# Nanobody substitutions at a helical site on a tetratricopeptide repeat protein

A helical surface that mixes charged and nonpolar side chains poses a chemical problem: a binder must cover the greasy groups while accommodating the charges beside them. The target here is a tetratricopeptide repeat protein from Bacteroidota, and the binder is a 123-residue nanobody. All structures and binding outcomes described are computed, not measured.

Target sequence: MHTNFLTIMNQDRIQQLLQFVQEEPGEPFNVYALGMEYLAENPAQAQHYFERLLTDHPQYLPTYYHAAQLYVDLGNRPKAAELYDFGLMLAKQQGDQKTFDELNRAYRNFKDDEEEL

Starting nanobody: EVQLLESGGGEVQPGGSLRLSCAASGFTFSSSLMSWYRQAPGKQREWVSTISLSGIKLYAESVKGRFTISRDNAKNTLYLQMSSLRAEDTAVYYCAKTKDFLDLEDEDNVDYWGQGTLVTVKP

Folding the sequences together gives this model.
């Protein structure tokens, strides 16, 4: 019962976002929001939408933190490192110091976890 | 030993096309950030294009829309498809393995260089 209620709520939001993507195909936020909706319960589907963002909207800065974390969870550390690195360059280029600091902190933690393994 | 061996250079008329290749060995190509640089006579070497493991493709503004970078990981080969060539594209083109995205124009960011292949666009 509880799982069915949560599933119904997520499905309604996902359907609405799918419609927004169809109506505004050049808007990366809607694709990003889809990726975020799937992230906890269907990481394979979240990967699909984040990879679409990397291909179609490589300058969309919000992608990089979550896509990097997803590749860490999938065990692909070279791709995760690349996405942290590109995200840092992009944040600096865009003058987004807050996002730069967040990515830099996440990348330091990523490197520290590698040393402990 | 790392080797980067460029080929495909030559002479071409303005508006023509060339495809450069770079055969790589001595490192794990499929997990490497790969780039093209060029050096025109009397000028500094400049960044042209970069391709990542994740399919991110970046281009210098001067070549955007005319050049296409690609890679074939099964063949350990980097490519540069050059179209709509202009006289200012005349240069020695270098294949490079680069460290990261943070300063692509800084040559200290390059781990290994190829020996280069000459592209000449006739007047």
């Amino acid at each position: 019962m509880h799982t069915n209620f949560l599933t119904i709520m997520n499905q309604d939001r996902i359907q609405q976002l799918l419609q927004f993507v169809q109506e505004e195909p050049g808007e990366p936020f809607n694709v990003y929001a889809l990726g975020m909706e799937y992230l906890a319960e269907n990481p394979a589907q979240a990967q699909h939408y984040f990879e679409r963002l990397l291909t179609d909207h490589p300058q969309y800065l919000p992608t990089y933190y979550h896509a990097a974390q997803l590749y860490v969870d999938l065990g692909n550390r070279p791709k995760a490192a690349e996405l942290y690195d590109f995200g840092l360059m992009l944040a600096k280029q865009q003058g987004d110091q807050k996002t730069f600091d967040e990515l830099n902190r996440a990348y330091r933690n990523f490197k520290d976890d590698e040393e402990e393994l | 030993e790392v080797q980067l061996l460029e080929s495909g250079g030559g002479e071409v008329q303005p508006g023509g096309s060339l495809r450069l290749s770079c055969a790589a060995s001595g490192f794990t190509f499929s997990s490497s950030l790969m780039s093209w640089y060029r050096q025109a006579p009397g000028k500094q070497r400049e960044w042209v294009s970069t391709i990542s493991l994740s399919g991110i493709k970046l281009y210098a503004e001067s070549v955007k829309g005319r050049f296409t970078i690609s890679r074939d990981n099964a063949k350990n080969t980097l490519y540069l498809q050059m179209s709509s060539l202009r006289a200012e594209d005349t240069a020695v083109y270098y294949c490079a393995k680069t460290k990261d995205f943070l300063d692509l124009e800084d040559e200290d960011n390059v781990d290994y260089w190829g020996q280069g292949t000459l592209v000449t666009v006739k007047p």

Residues are numbered sequentially along each chain, not by an antibody scheme. Every substitution lies in the nanobody's binding loops, CDR1 to CDR3.

## Round 1: S54K and D100N

S54K adds a positive charge to CDR2, and D100N removes a negative one from CDR3. The starting design cannot be placed reliably on the target, so its contacts are unknown. The predicted change in binding is a decrease. The variant also lacks a dependable pose, leaving the cause unexplained, and is dropped.

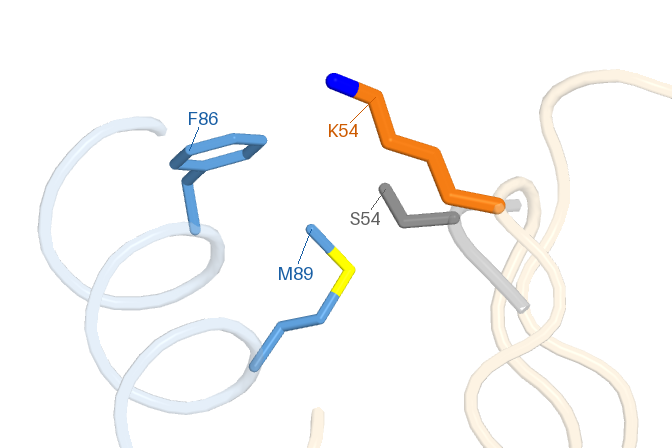
S54K near target Phe86 and Met89, with the old binder laid onto the new pose, the old side chain gray, the new one orange and target residues blue. Dashes in these pictures mark polar contacts in a single prediction; the discussion ignores those that don't recur across predictions.

## Round 2: L53H and F101Y

L53H in CDR2 and F101Y in CDR3 add polarity to nonpolar positions with no known partners. Relative to the starting design, the pair weakens the modelled association. No trustworthy contacts emerge to show why, and neither is kept.

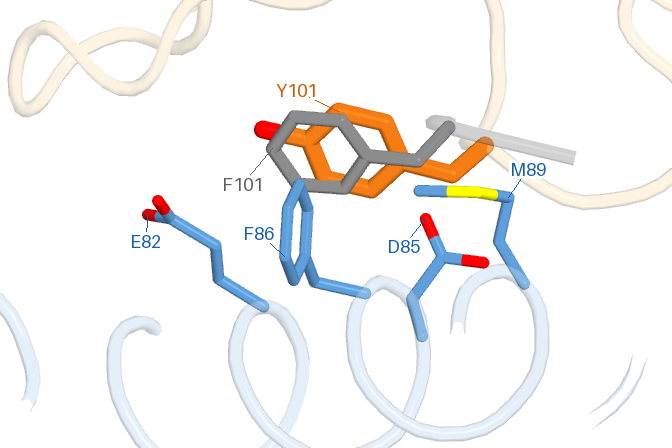
F101Y with target Glu82, Asp85, Phe86 and Met89.

## Round 3: S31T and L58K

S31T adds a methyl group in CDR1, while L58K puts a charge in CDR2. Together they appear detrimental to predicted binding. The binder's placement remains uncertain, and both are discarded.

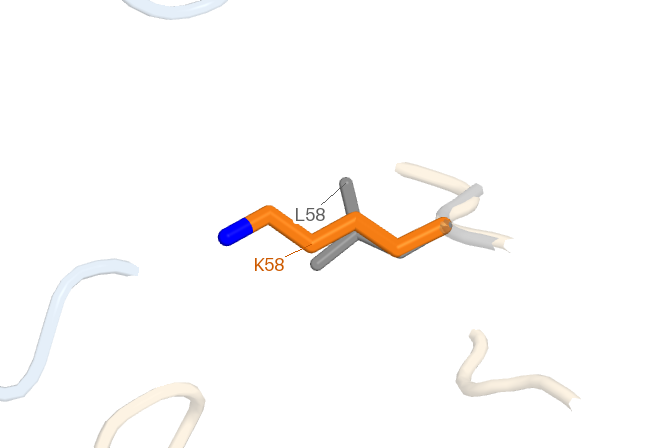
L58K, with the old binder laid onto the new pose and no target residue near enough to draw.

## Round 4: L58T

L58T alone replaces the same leucine with a smaller, hydroxyl-bearing residue. The computed effect is a decrease in binding. Without a settled pose no structural reason can be given, and the starting design stands.

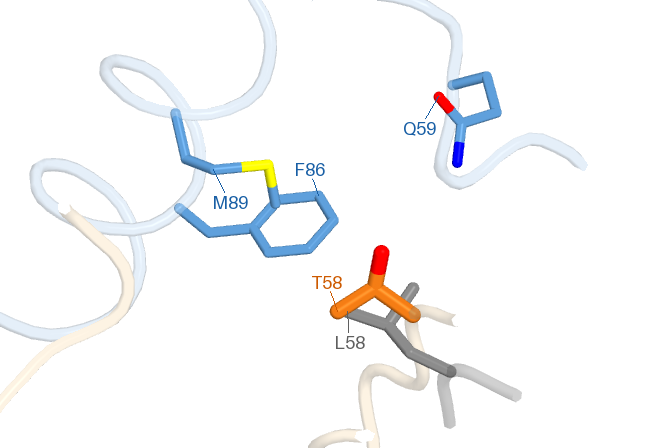
L58T with target Gln59, Phe86 and Met89.

## Round 5: L53Q and S54R

L53Q and S54R place an amide and a positive charge side by side in CDR2. Compared with the start, they are predicted to weaken the association. The interface is again unresolved, and neither is retained.

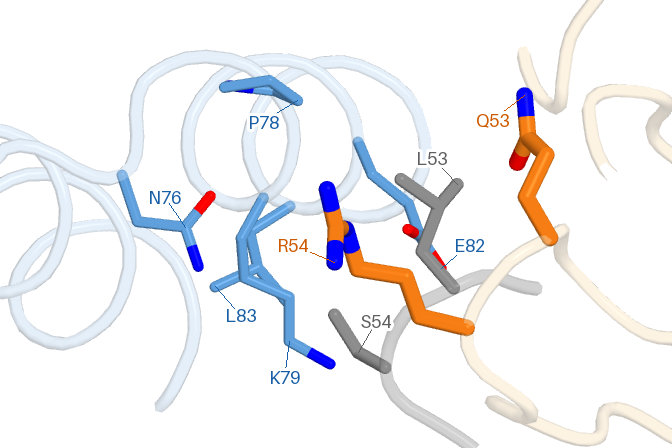
L53Q and S54R with target Pro78, Lys79, Glu82 and Leu83.

## Round 6: D100S

D100S exchanges a CDR3 carboxylate, whose partners are unknown, for a small hydroxyl. It appears beneficial to predicted binding and is carried forward.

The binder now adopts a defined pose, with Ser100 hydrogen bonded to target Asp85. An aspartate here probably repels that acid, whereas serine can donate a bond to it. Asparagine also removes the charge in round 1, but the accompanying S54K obscures its effect.

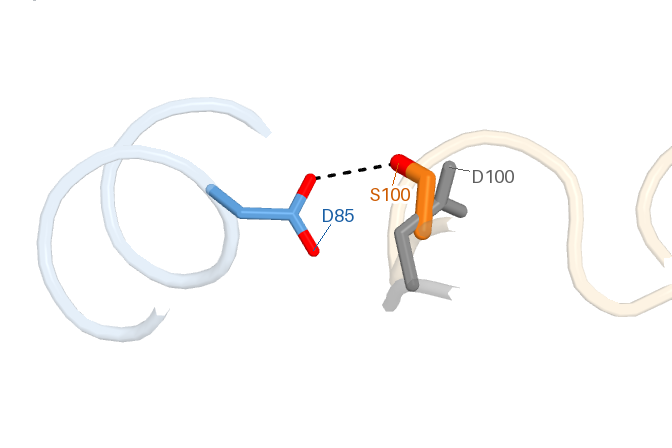
D100S with target Asp85.

## Round 7: I56L and L58T

I56L and L58T alter two CDR2 residues that both rest against target Phe86. The predicted change in binding is an increase, and both are kept.

Leu56 reaches target Leu54 and Glu82 as well as Phe86, while Thr58 lies against target Met89. The pair plausibly covers the nonpolar patch more fully. L58T alone fares worse in round 4, but that design lacks Ser100, so neither substitution can take sole credit.

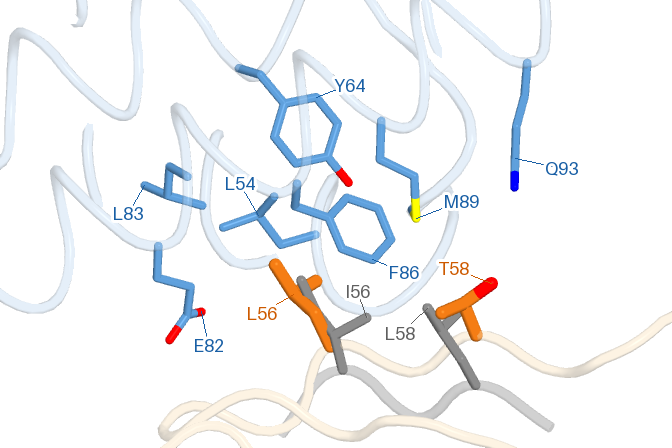
I56L and L58T with target Leu54, Glu82, Phe86 and Met89.

## Round 8: F101R

F101R replaces a CDR3 phenylalanine that lies across target Asp85, Phe86 and Met89 and hydrogen bonds to Asp85 through its backbone. Relative to the best design so far, it greatly weakens the modelled association.

The variant has no reliable pose. Although arginine could in principle pair with the acid, the ring's nonpolar contact seems to matter more. Phe101 stays.

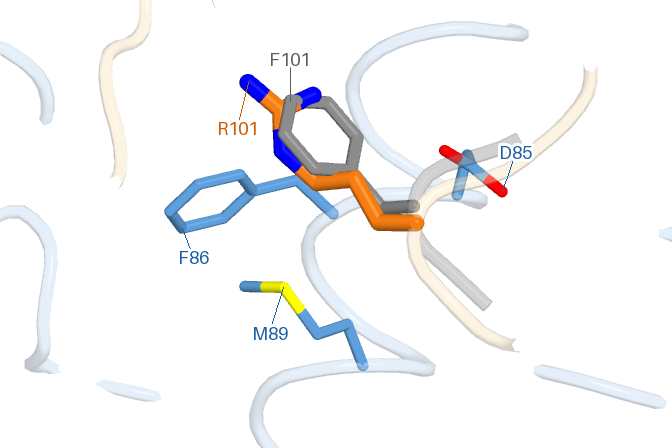
F101R with target Asp85, Phe86 and Met89.

## Round 9: T58L and L102Y

T58L restores leucine where threonine contacts target Met89, and L102Y enlarges a CDR3 residue seated on target Leu88 and Met89. The combination appears severely detrimental to predicted binding and is rejected. The binder can no longer be placed with confidence. Crowding around Met89 is possible, but either substitution could be responsible.

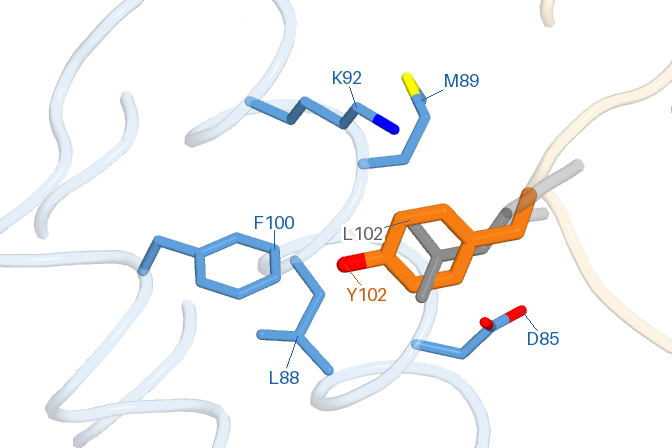
L102Y with target Asp85, Leu88, Met89 and Lys92.

## Round 10: T58S

T58S removes a methyl group from the threonine touching target Met89. Computed binding shows essentially no change. Ser58 keeps that contact, suggesting the methyl is dispensable, although binder Leu53 loses its backbone hydrogen bond to target Glu82. Thr58 is retained.

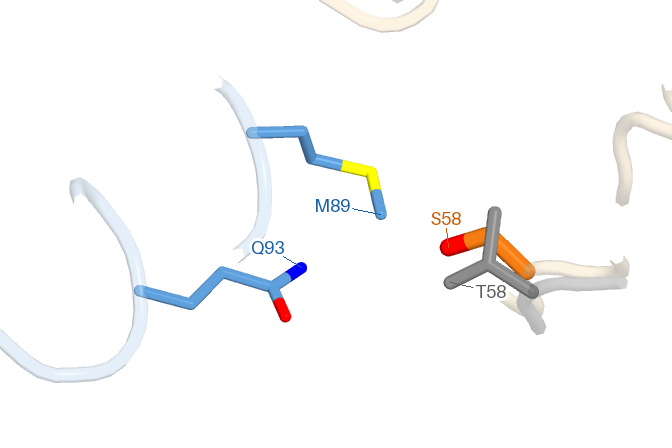
T58S with target Met89 and Gln93.

## Round 11: K57I

K57I replaces a CDR2 lysine that only grazes target Phe86. Relative to the best design so far, it leaves the predicted association about the same. Isoleucine makes equally marginal contact, so this side chain probably contributes little to the interface. Lys57 stays.

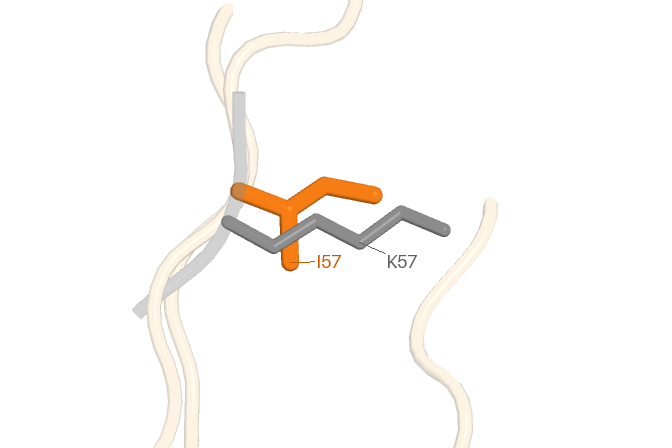
K57I, with no target residue near enough to draw.

## Round 12: S52K and L102D

S52K lengthens a CDR2 serine that touches and hydrogen bonds to target Glu82. L102D introduces an acid where leucine meets target Leu88 and Met89. The pair appears strongly detrimental to modelled binding and is dropped.

No dependable pose remains. Lysine may not fit the serine's space, and aspartate would be costly to bury against nonpolar groups, but these effects cannot be separated.

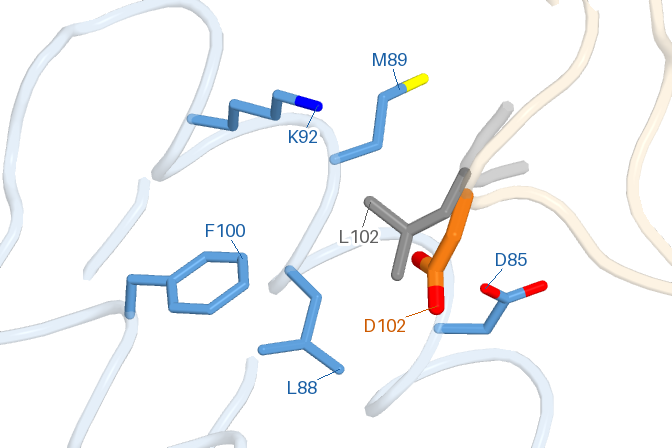
L102D, with the variant laid onto the earlier design's pose, near target Leu88, Met89 and Lys92.

## Round 13: L53P

L53P changes a CDR2 leucine that contacts target Glu82 and forms a backbone hydrogen bond with it. The predicted effect is an increase in binding, and the substitution is carried forward.

Pro53 still rests on Glu82 but, lacking an amide hydrogen, cannot donate a backbone bond. The contacts at this position do not explain the gain. Proline may instead stiffen the loop in a shape that presents its neighboring serines to the acid.

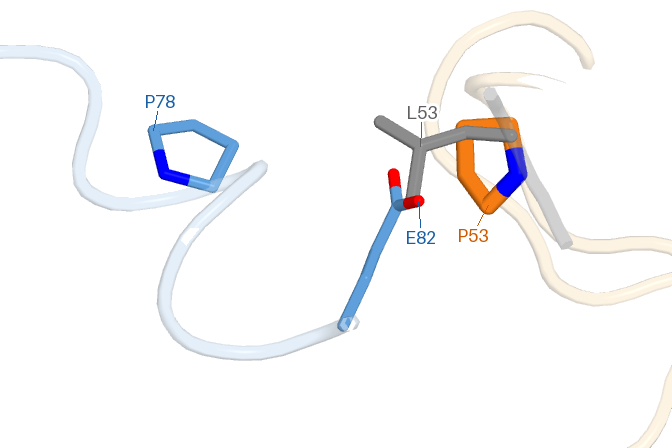
L53P with target Pro78 and Glu82.

## Round 14: P53D

P53D puts a carboxylate where proline meets target Glu82. Compared with the best design so far, it weakens the computed association.

Asp53 sits close to the like charge of Glu82, and binder Ser54 loses its backbone hydrogen bond to that residue. Repulsion and a looser loop are both likely contributors. Pro53 stays.

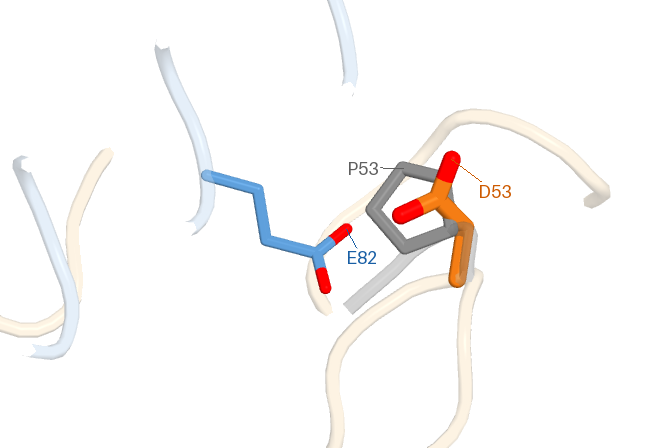
P53D with target Glu82.

## Round 15: P53A and L56N

P53A removes the ring lying against target Glu82, and L56N puts an amide where leucine contacts target Leu54, Glu82 and Phe86. Together they appear highly detrimental to predicted binding, and neither is kept.

Ala53 scarcely reaches Glu82, and Asn56 retains only Phe86. Reduced packing probably explains the loss, though each substitution's share is unknown.

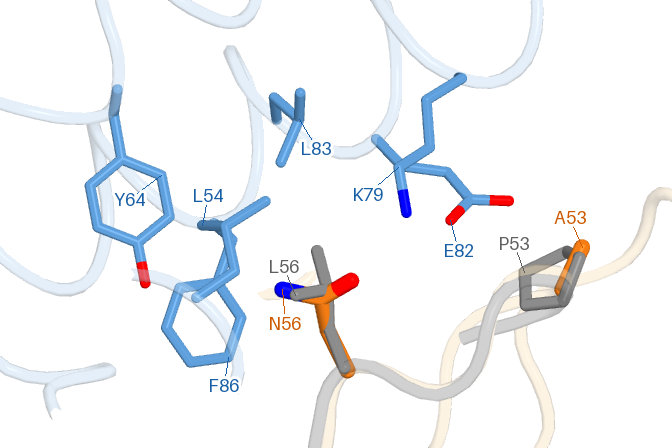
P53A and L56N with target Leu54, Lys79, Glu82 and Phe86.

## Round 16: S100I

S100I replaces the serine bonded to target Asp85 with a branched hydrocarbon. The predicted change in binding is a large decrease.

Ile100 only brushes target Asp85 and Tyr107, and the pose shifts. Binder Phe101 loses its backbone bond to Asp85, while binder Ser54 and Leu56 lose their packing against target Lys79 and Glu82, respectively. New contacts from binder Leu33 to target Asp85 and Phe86, and from binder Trp47 to target Gln93, do not compensate. The position seems to need a small hydrogen bond donor, and Ser100 stays.

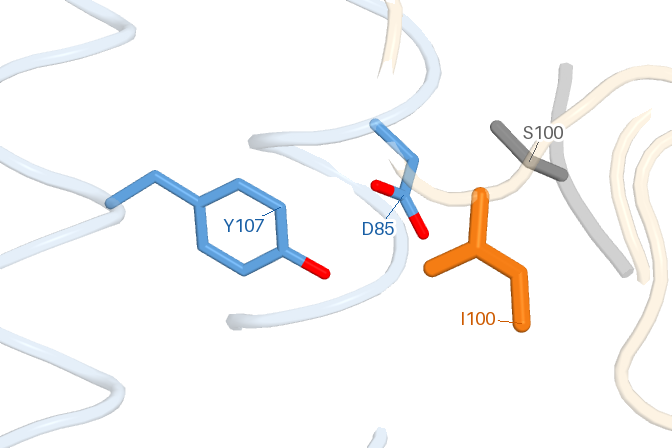
S100I with target Asp85 and Tyr107.

## Round 17: E105D

E105D shortens a CDR3 acid that has no persistent target contact. Relative to the best design so far, it does not appreciably alter the modelled association. Asp105 likewise finds no steady partner, which probably accounts for the tolerance. Glu105 is retained.

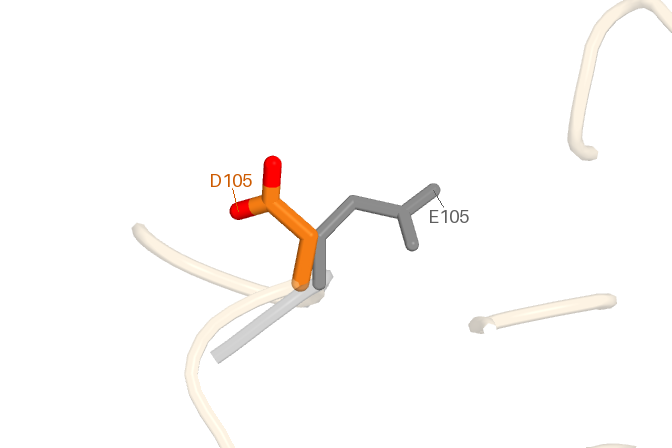
E105D, with no target residue near enough to draw.

## What this target wants from a binder

The best design overall carries L53P, I56L, L58T and D100S. Its predicted binding is far better than that of the start, and its interface is modelled with confidence.

Final nanobody: EVQLLESGGGEVQPGGSLRLSCAASGFTFSSSLMSWYRQAPGKQREWVSTISPSGLKTYAESVKGRFTISRDNAKNTLYLQMSSLRAEDTAVYYCAKTKSFLDLEDEDNVDYWGQGTLVTVKP

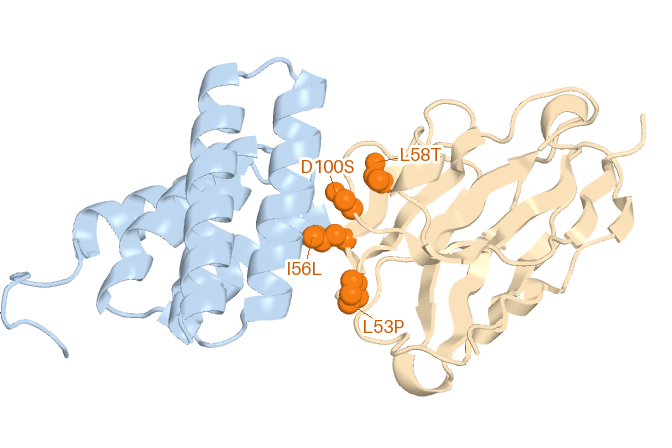
The final complex, with the target pale blue, the binder pale orange and side chains that differ from the start as orange spheres.

The predictions favor small, neutral hydrogen bond donors opposite the target's acids. Binder Ser52 and Ser54 bond to target Glu82, Ser54 also engages target Lys79, and Ser100 bonds to target Asp85. Proline suits position 53, between the CDR2 serines. Binder Asp103 forms a salt bridge with target Lys92, although no substitution tests its value.

Over the nonpolar patch, the predictions favor hydrophobic side chains: Leu56 on target Leu54 and Phe86, Phe101 on target Phe86 and Met89, and Leu102 on target Leu88. Threonine and serine serve about equally at binder position 58, and positions 57 and 105 tolerate the substitutions tried.

They disfavor acids at binder positions 53 and 100, a bulky hydrocarbon at 100 and arginine at 101. Lysine at 52, asparagine at 56 and tyrosine or aspartate at 102 also look unfavorable, though that evidence comes only from paired substitutions.